Substitutions in a minibinder against an Aquimarina PLAT domain-containing protein

The target was a PLAT domain-containing protein from Aquimarina.

Target sequence: MKFKFTITLSLLLFIGCTKSDDSGIIIEPAGAAEYSITNQSDLDLEVVFTLNGQLNNQPDQSKIIKSKTSTIVFNDGAFGFNPFPSYTFNQIKFYETPKEENNLLLTISTVSDDDWTIIGREDFETGYGLTKFEFTITQESFE

Starting binder sequence: RVFHYEFEFDFEGRRVVVEIVVVDDDDDEEDEAEIEAAFSAAAREIKEEFPGHPALVREIQRKLFELYLWLRRRRRR

The predicted pose of the binder on its target:
């Protein structure tokens, strides 16, 4: 029988929010992304996705998107750049509701930024601001 | 005034524990730039602590960003 020894690594961060005179210089500015999926199909969908950098024991995330509606499915953030779809998502699956193996309609295993439309921007006082992305899925997407 | 946030990961057979302590002086007015600068510095510290582990850094930084947004929203009230 092999015995695995788990080494514990600890990180303690202190974050002090205090006034400063000239510390407006931000080395890795904050950037945010809002991802919406617009369901133009006749089906009620459950979208299930995994994130890039997701650790193995993290659960998949999912959202219900009713026919002909739009839903924000995820808000991502980064320090040092604005997130974008191929940075955020590893895989996106679309199921007809209810989610079951036989109801899988589409799997996107290579997320392409060109498939997403920038539908909005919001500037922050500092940093890279918020970019709003939209992916549109149609009945034709399922063939 | 002091918020403790702790999370842990099973990463490559290792238990990684991250504790984030936020010292927030509710009596002071702080703008978004000061909050962002503090969290940006923390994000850099995370990268420097785990330089060969981009997936771990990314997961910790996502948690840090969630806390950043929570604090920013709280202070705007």
């Amino acid at each position: 029988m092999k015995f695995k020894f788990t080494i514990t690594l600890s990180l303690l961060l202190f974050i002090g929010c205090t006034k400063s005179d000239d510390s407006g210089i931000i080395i890795e500015p904050a950037g945010a992304a809002e991802y919406s999926i617009t369901n133009q199909s006749d089906l009620d969908l459950e979208v299930v996705f995994t994130l890039n950098g997701q650790l193995n024991n993290q659960p998949d995330q999912s959202k219900i998107i009713k026919s002909k509606t739009s839903t924000i499915v995820f808000n991502d953030g980064a320090f040092g750049f604005n997130p974008f779809p191929s940075y955020t998502f590893n895989q996106i699956k679309f199921y007809e509701t209810p989610k079951e193996e036989n109801n899988l309609l589409l799997t996107i295993s290579t997320v392409s930024d060109d498939d997403w439309t920038i539908i909005g921007r919001e500037d922050f006082e500092t940093g890279y601001g918020l970019t709003k992305f939209e992916f549109t899925i149609t009945q034709e997407s399922f063939e | 005034r002091v918020f403790h946030y702790e999370f842990e990961f099973d990463f490559e057979g290792r238990r990684v524990v991250v504790e984030i302590v936020v010292v927030d002086d509710d009596d002071d007015e702080e703008d978004e730039a000061e909050i962002e600068a503090a969290f940006s510095a923390a994000a850099r510290e995370i990268k420097e602590e785990f330089p060969g582990h981009p997936a771990l850094v990314r997961e910790i930084q996502r948690k840090l960003f969630e806390l950043y947004l929570w604090l920013r929203r709280r202070r705007r009230r």

All structures and binding outcomes described here came from computation rather than experiment.

Variant 1. With D to E at position 28 and E to V at position 30, the complex was predicted to be more stable than with the starting design. Neither loop position had previously held a steady contact. Binder E28 now lay against target G16, and V30 against target I15, a nonpolar side chain that plausibly suited valine better than glutamate. Both substitutions were carried forward.

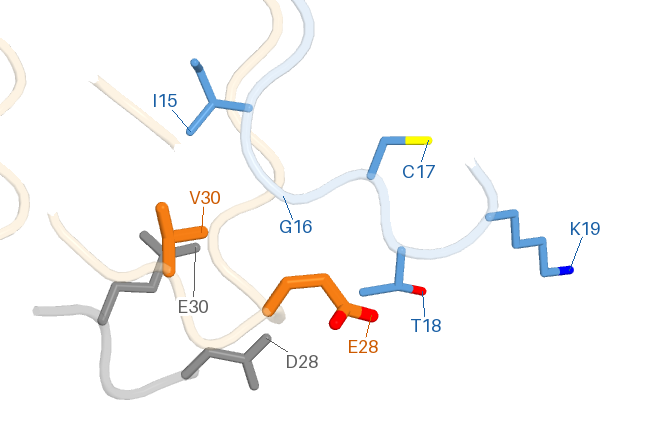
E to V at position 30 and D to E at position 28 near target I15, G16 and C17, with old side chains gray, new ones orange and target residues blue. The close-ups each come from a single predicted structure, whose polar contacts are dashed; the description keeps to bonds found in a majority of the models.

Variant 2. The predicted interface for E to Q at position 19 and F to L at position 50 was about as good as that of the best design so far. Q19, in the second strand, kept its backbone hydrogen bonds to target L9 and L11, which need no particular side chain. In a loop, L50 retained target L9 but lost I7. Neither was kept.

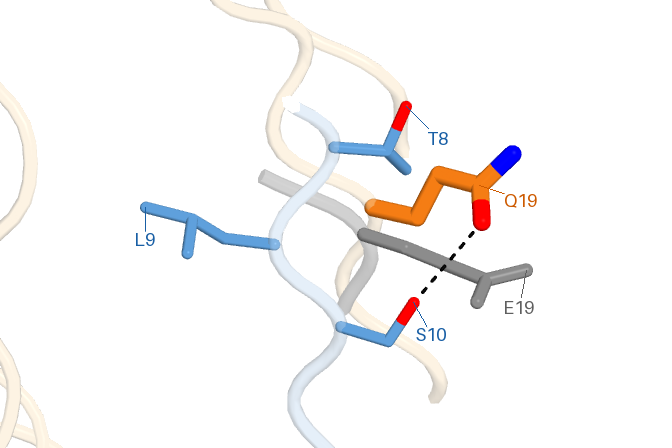
E to Q at position 19, with target T8, L9 and S10.

Variant 3. Relative to the best design so far, D to N at position 24, R to Y at position 58 and Q to R at position 61 seemed to strongly disfavor complex formation in the model. No reliable pose emerged. In the second helix, R58 had hydrogen-bonded to the target N52 backbone and rested against Y87. Tyrosine may have fitted poorly there, but the three substitutions could not be separated, and all were dropped.

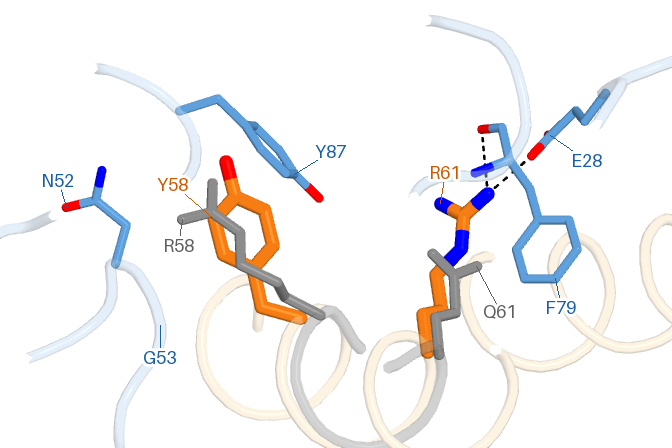
R to Y at position 58 and Q to R at position 61, with target N52, F79 and Y87.

Variant 4. Given V to Y at position 21, E to Q at position 28 and A to V at position 33, the binder was predicted to bind about as before. Y21 preserved the strand pairing and the contact with target L12, suggesting room for a larger side chain. V33 reached target T126, while Q28 only grazed G16 and C17. None was retained.

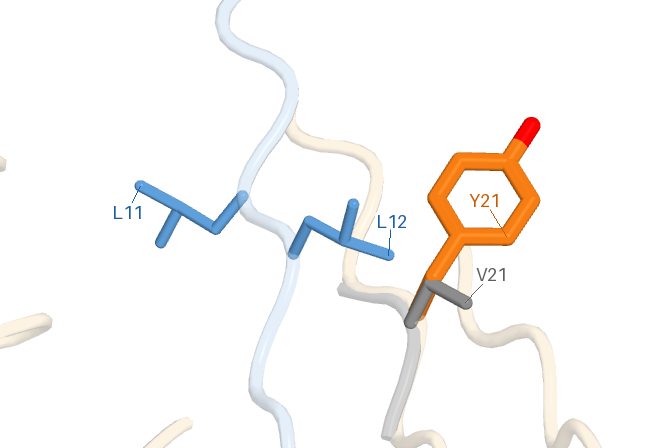
V to Y at position 21, with target L11 and L12.

Variant 5. Swapping in V to F at position 23, R to H at position 62 and Y to V at position 68 gave a much weaker predicted binder, which could not be placed with confidence. V23 had lain against target F14, Y68 against A30, and R62 had formed a salt bridge with D76. Histidine, shorter and mostly neutral, would probably lose that bridge, although any of the three could have been responsible. All were discarded.

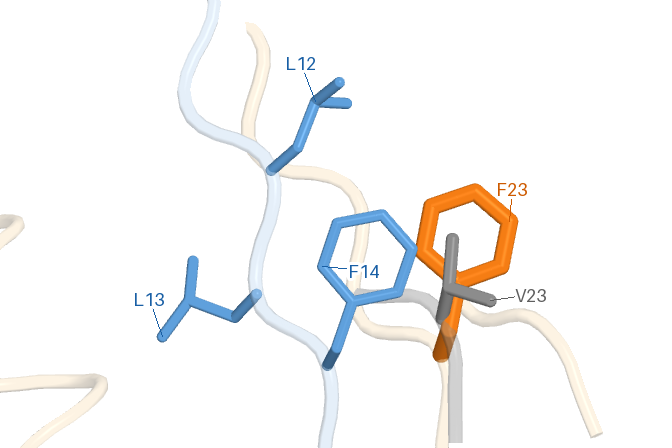
V to F at position 23, with target L12, L13 and F14.

Variant 6. Carrying R to M at position 15 and E to D at position 36, the binder was impaired in predicted binding. M15 kept the strand contacts of arginine. In the first helix, D36 still hydrogen-bonded to target T126, but lost backbone bonds to A30 and G127 and contact with I26. The shorter acid was the likelier cause, and the pair was dropped.

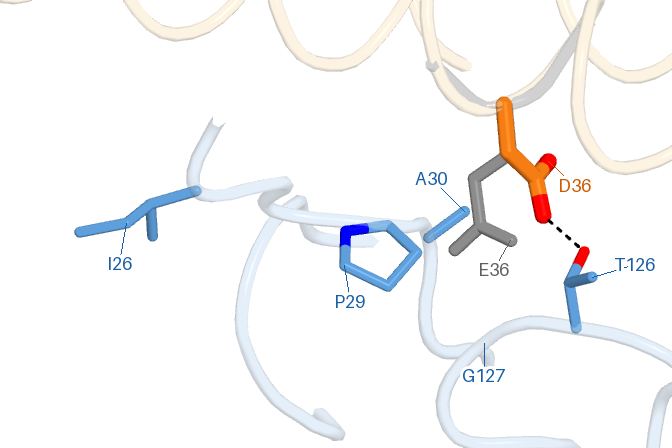
E to D at position 36, with target I26, P29, A30, T126 and G127.

Variant 7. With F to Y at position 9 and A to R at position 37, the complex was expected to be about as stable as before. Y9, in the first strand, covered target L55 as phenylalanine had. R37 exchanged a contact with target G24 for one with I27, without finding a charged partner. Neither was kept.

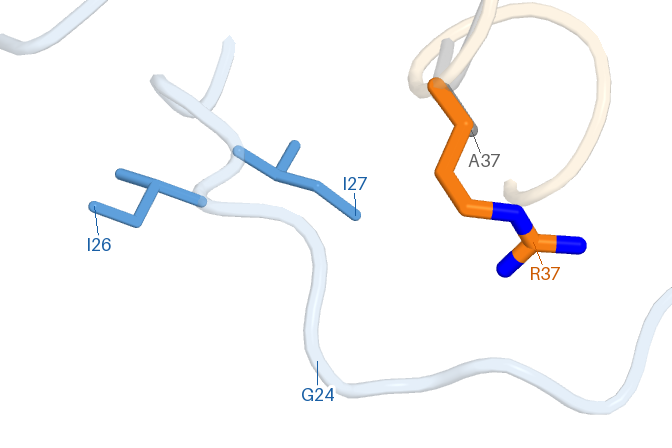
A to R at position 37, with target G24, I26 and I27.

Variant 8. The modelled interface for F to R at position 11 and F to V at position 50 was roughly equal to that of the best design so far. R11 scarcely reached target L55, and V50 lost I7 and only brushed L9. These phenylalanine contacts therefore appeared dispensable, but the substitutions were not adopted.

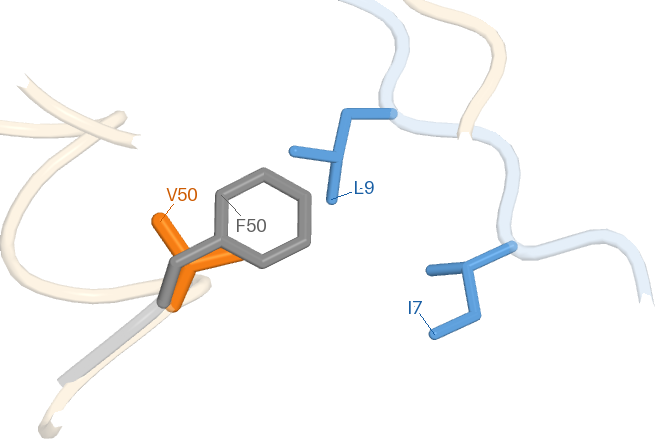
F to V at position 50, with target I7 and L9.

Variant 9. Relative to the best design so far, Q to E at position 61 and L to Y at position 69 seemed to favor complex formation in the model. Q61 had hardly reached target F79, whereas E61 lay against it and hydrogen-bonded to its backbone. Y69 added an aromatic contact with target F124, where leucine had no steady partner. Either gain on the second helix could have mattered, and both substitutions were carried forward.

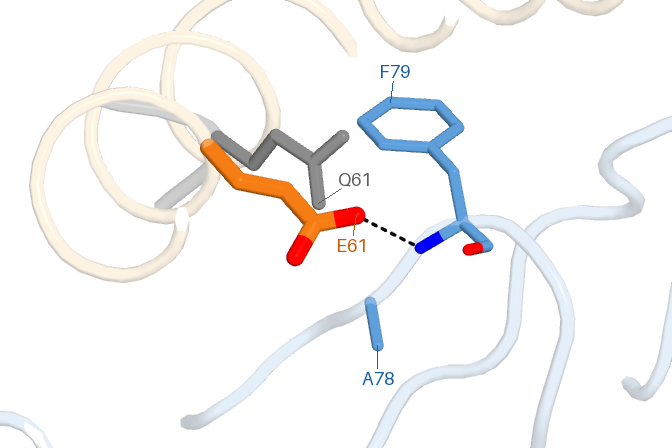
Q to E at position 61, with target A78 and F79.

Variant 10. Given S to D at position 40, I to V at position 46 and K to S at position 47, the binder was predicted to bind far less readily. No dependable pose was obtained. On the first helix, I46 had touched target L11, S40 had hydrogen-bonded to the target E28 backbone, and K47 had paired with that residue's charge. Adding an acid and removing a base beside this glutamate may have caused repulsion. The set was dropped.

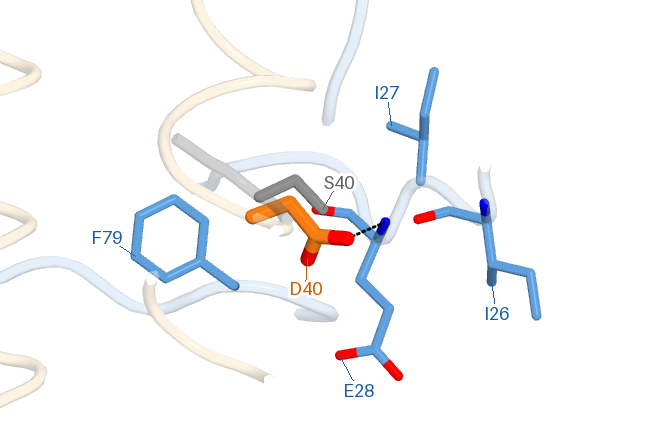
S to D at position 40, with target I27, E28 and F79.

Variant 11. Swapping in F to V at position 11, I to A at position 46 and L to F at position 71 gave a stronger predicted binder. V11 still touched target L55, F71 took over the contact with I15, and A46 largely withdrew from L11. Elsewhere, binder D10 gained a hydrogen bond to target N57 and V22 met L13 and I15, while binder K47 lost its salt bridge. The gain could not be assigned to one substitution, and all three were carried forward.

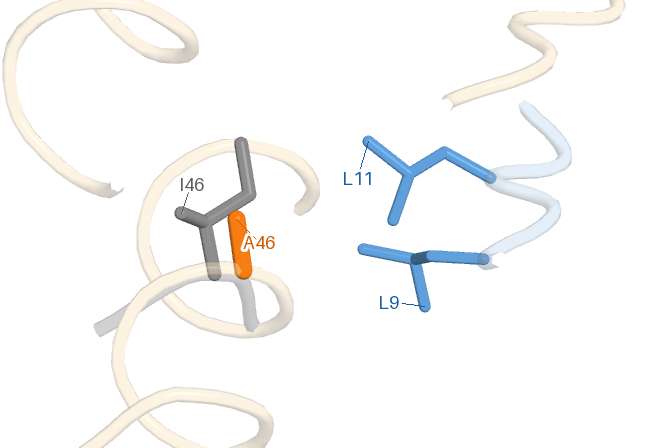
I to A at position 46, with target L9 and L11.

Variant 12. Carrying E to M at position 32 and E to D at position 36, the binder was severely impaired in predicted binding. M32 removed an acid from beside target E125, but also lost a hydrogen bond to its backbone. D36 again lost target I26 and A30, and binder E61 let go of target F79. This second decline with aspartate suggested that position 36 needed the reach of glutamate, although that substitution was never tested alone. Neither was kept.

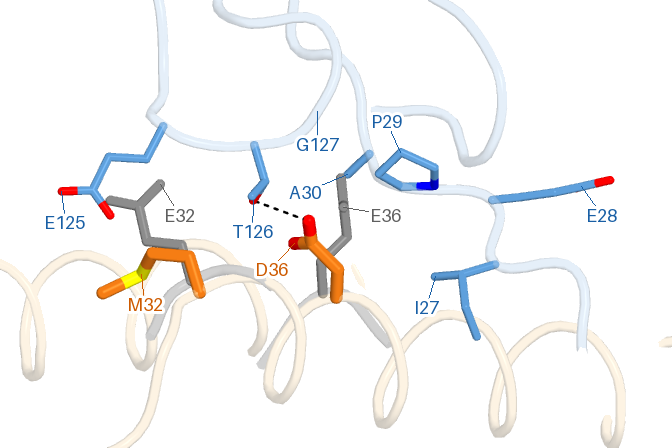
E to D at position 36 and E to M at position 32, with target P29, A30, E125 and T126.

Variant 13. With H to F at position 4 and A to L at position 42, the computed stability of the complex was essentially unchanged. Position 4, in the first strand, made no steady contact either way. On the first helix, L42 touched target L11 as well as L13, but binder L64 lost L11, possibly cancelling the gain. The pair was not retained.

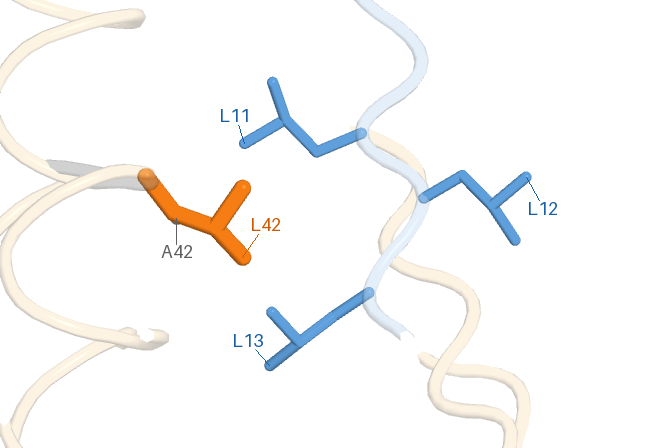
A to L at position 42, with target L11, L12 and L13.

Variant 14. The predicted interface for I to L at position 20, D to P at position 26 and A to L at position 42 was comparable to that of the best design so far. L20 kept the second strand's contact with target L11, and P26 remained in a loop without a steady partner. L42 again gained target L11 as binder L64 lost it. None was kept.

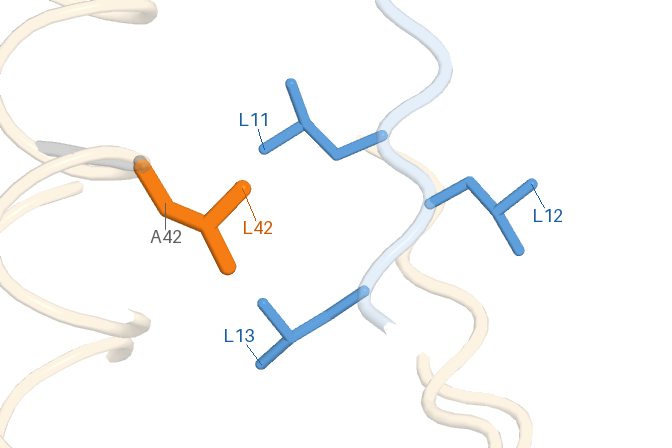
A to L at position 42, with target L11, L12 and L13.

Variant 15. Relative to the best design so far, A to L at position 42 and K to R at position 47 seemed to leave modelled complex formation unaffected. L42 behaved as before. R47 restored the salt bridge to target E28 without evident benefit, perhaps because exposed ion pairs compete with water. Both were set aside.

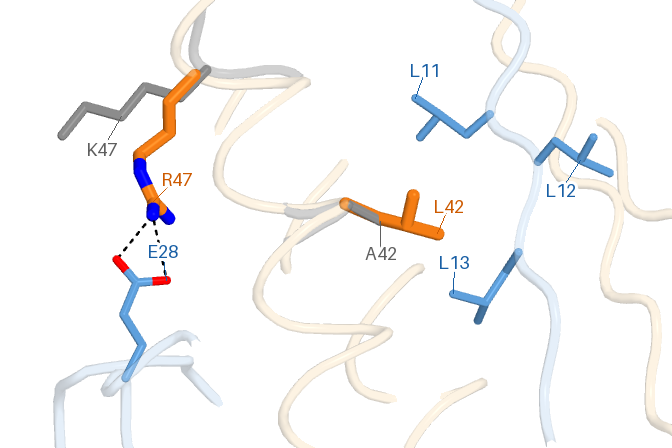
A to L at position 42 and K to R at position 47, with target L11, L13 and E28.

Variant 16. Given I to L at position 20 and K to R at position 47, the binder was expected to bind much as before. L20 touched target L13 in addition to L11, and R47 again paired with target E28. Binder S40 lost its hydrogen bond and L64 its contact with target L11, which may have offset these additions. Neither was adopted.

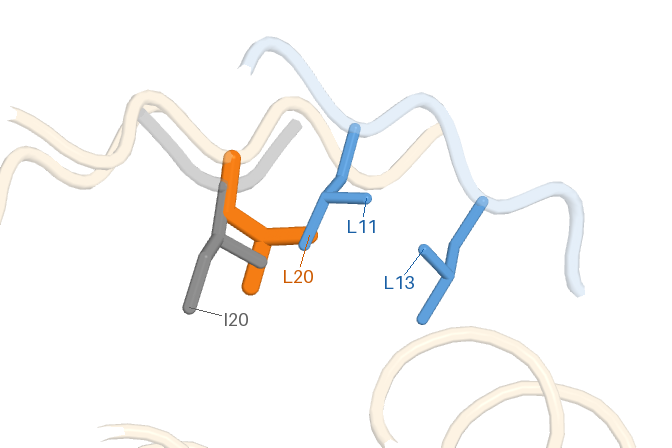
I to L at position 20, with target L11 and L13.

Variant 17. Swapping in D to N at position 10, E to D at position 61 and F to Y at position 65 gave a weaker predicted binder. N10 bonded to target N56 instead of N57. D61 kept the backbone bond to target F79 but no longer packed against it. Y65 lost target G31 and A78, suggesting that this snug site had little room for a hydroxyl. Any of these shifts could have contributed, and all three substitutions were dropped.

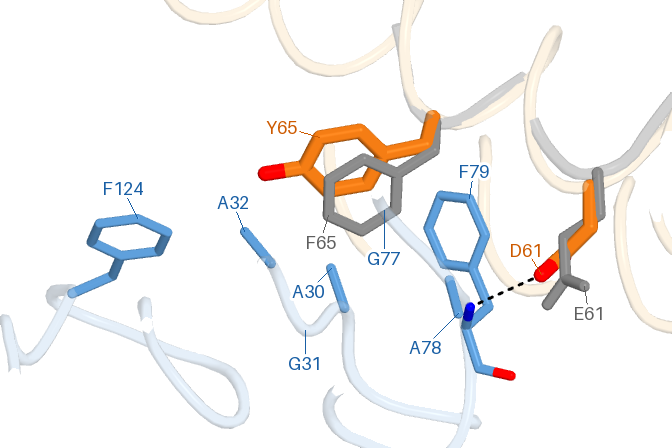
F to Y at position 65 and E to D at position 61, with target G31, A78 and F79.

Variant 18. Carrying F to Y at position 3 and I to L at position 35, the binder was about unchanged in predicted binding. Position 3, in the first strand, stayed off the interface. On the first helix, L35 met target I15 as its isomer had, consistent with a conservative exchange. Neither was kept.

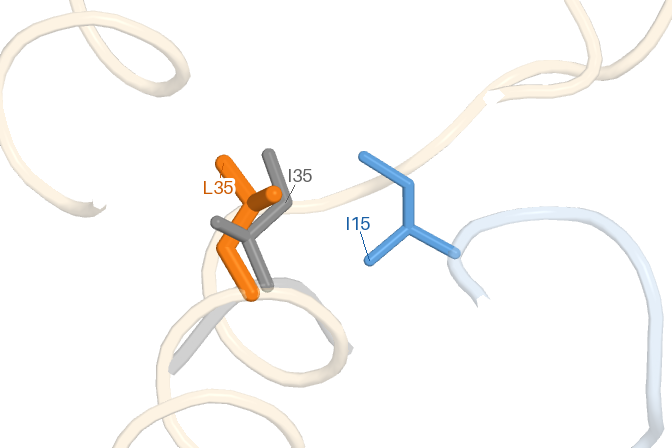
I to L at position 35, with target I15.

Variant 19. With V to K at position 18 and E to F at position 61, the complex was predicted to be far less stable, and its pose was uncertain. V18, in the second strand, had lightly touched target L9 and L11, unpromising neighbors for a charge. Phenylalanine could not reproduce a side-chain hydrogen bond from E61 to the target F79 backbone. Either might explain the decline, and both were discarded.

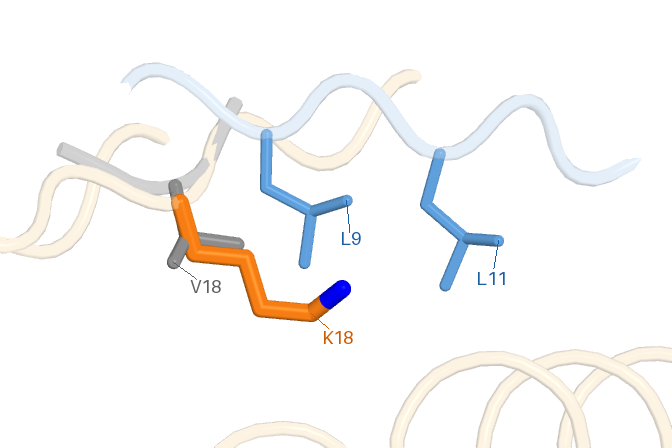
V to K at position 18, with target L9 and L11.

The best design overall was variant 11, which also carried the substitutions of variants 1 and 9. It was predicted to bind far better than the starting design, with a confidently modelled interface.

Final binder sequence: RVFHYEFEFDVEGRRVVVEIVVVDDDDEEVDEAEIEAAFSAAAREAKEEFPGHPALVREIERKLFELYYWFRRRRRR

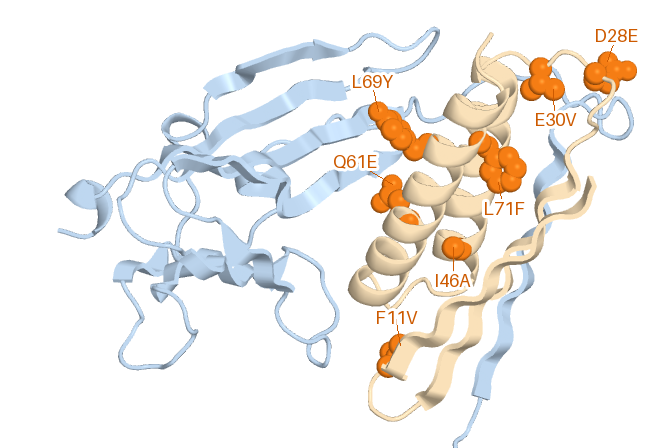
The whole final complex, with the target pale blue, the binder pale orange and side chains that differ from the start as orange spheres.

The predictions favored a binder whose second strand, at positions 15 to 23, paired backbone to backbone with target residues F5 to I15. Nonpolar side chains covered that segment's leucines and isoleucines, with binder V22, V30, I35 and F71 gathered around target I15. On the second helix, the favored arrangement placed F65 against target A30 to A32 and G77 to F79, Y68 against A30 and F79, and Y69 against F124. Polar contacts came from glutamates at binder positions 36 and 61, reaching the target backbone at A30 and F79, and arginines at 58 and 62 beside target D76.

Extra bulk at binder position 42 and a restored salt bridge from 47 brought no predicted gain, and positions 11 and 50 did not need aromatic rings. The predictions argued against shortening E36 or E61, replacing R58 or R62, adding a hydroxyl to F65, or placing an acid at binder position 40 or a charge at 18. Each of these cautions rested on variants with several substitutions, so the individual effects remained inferences.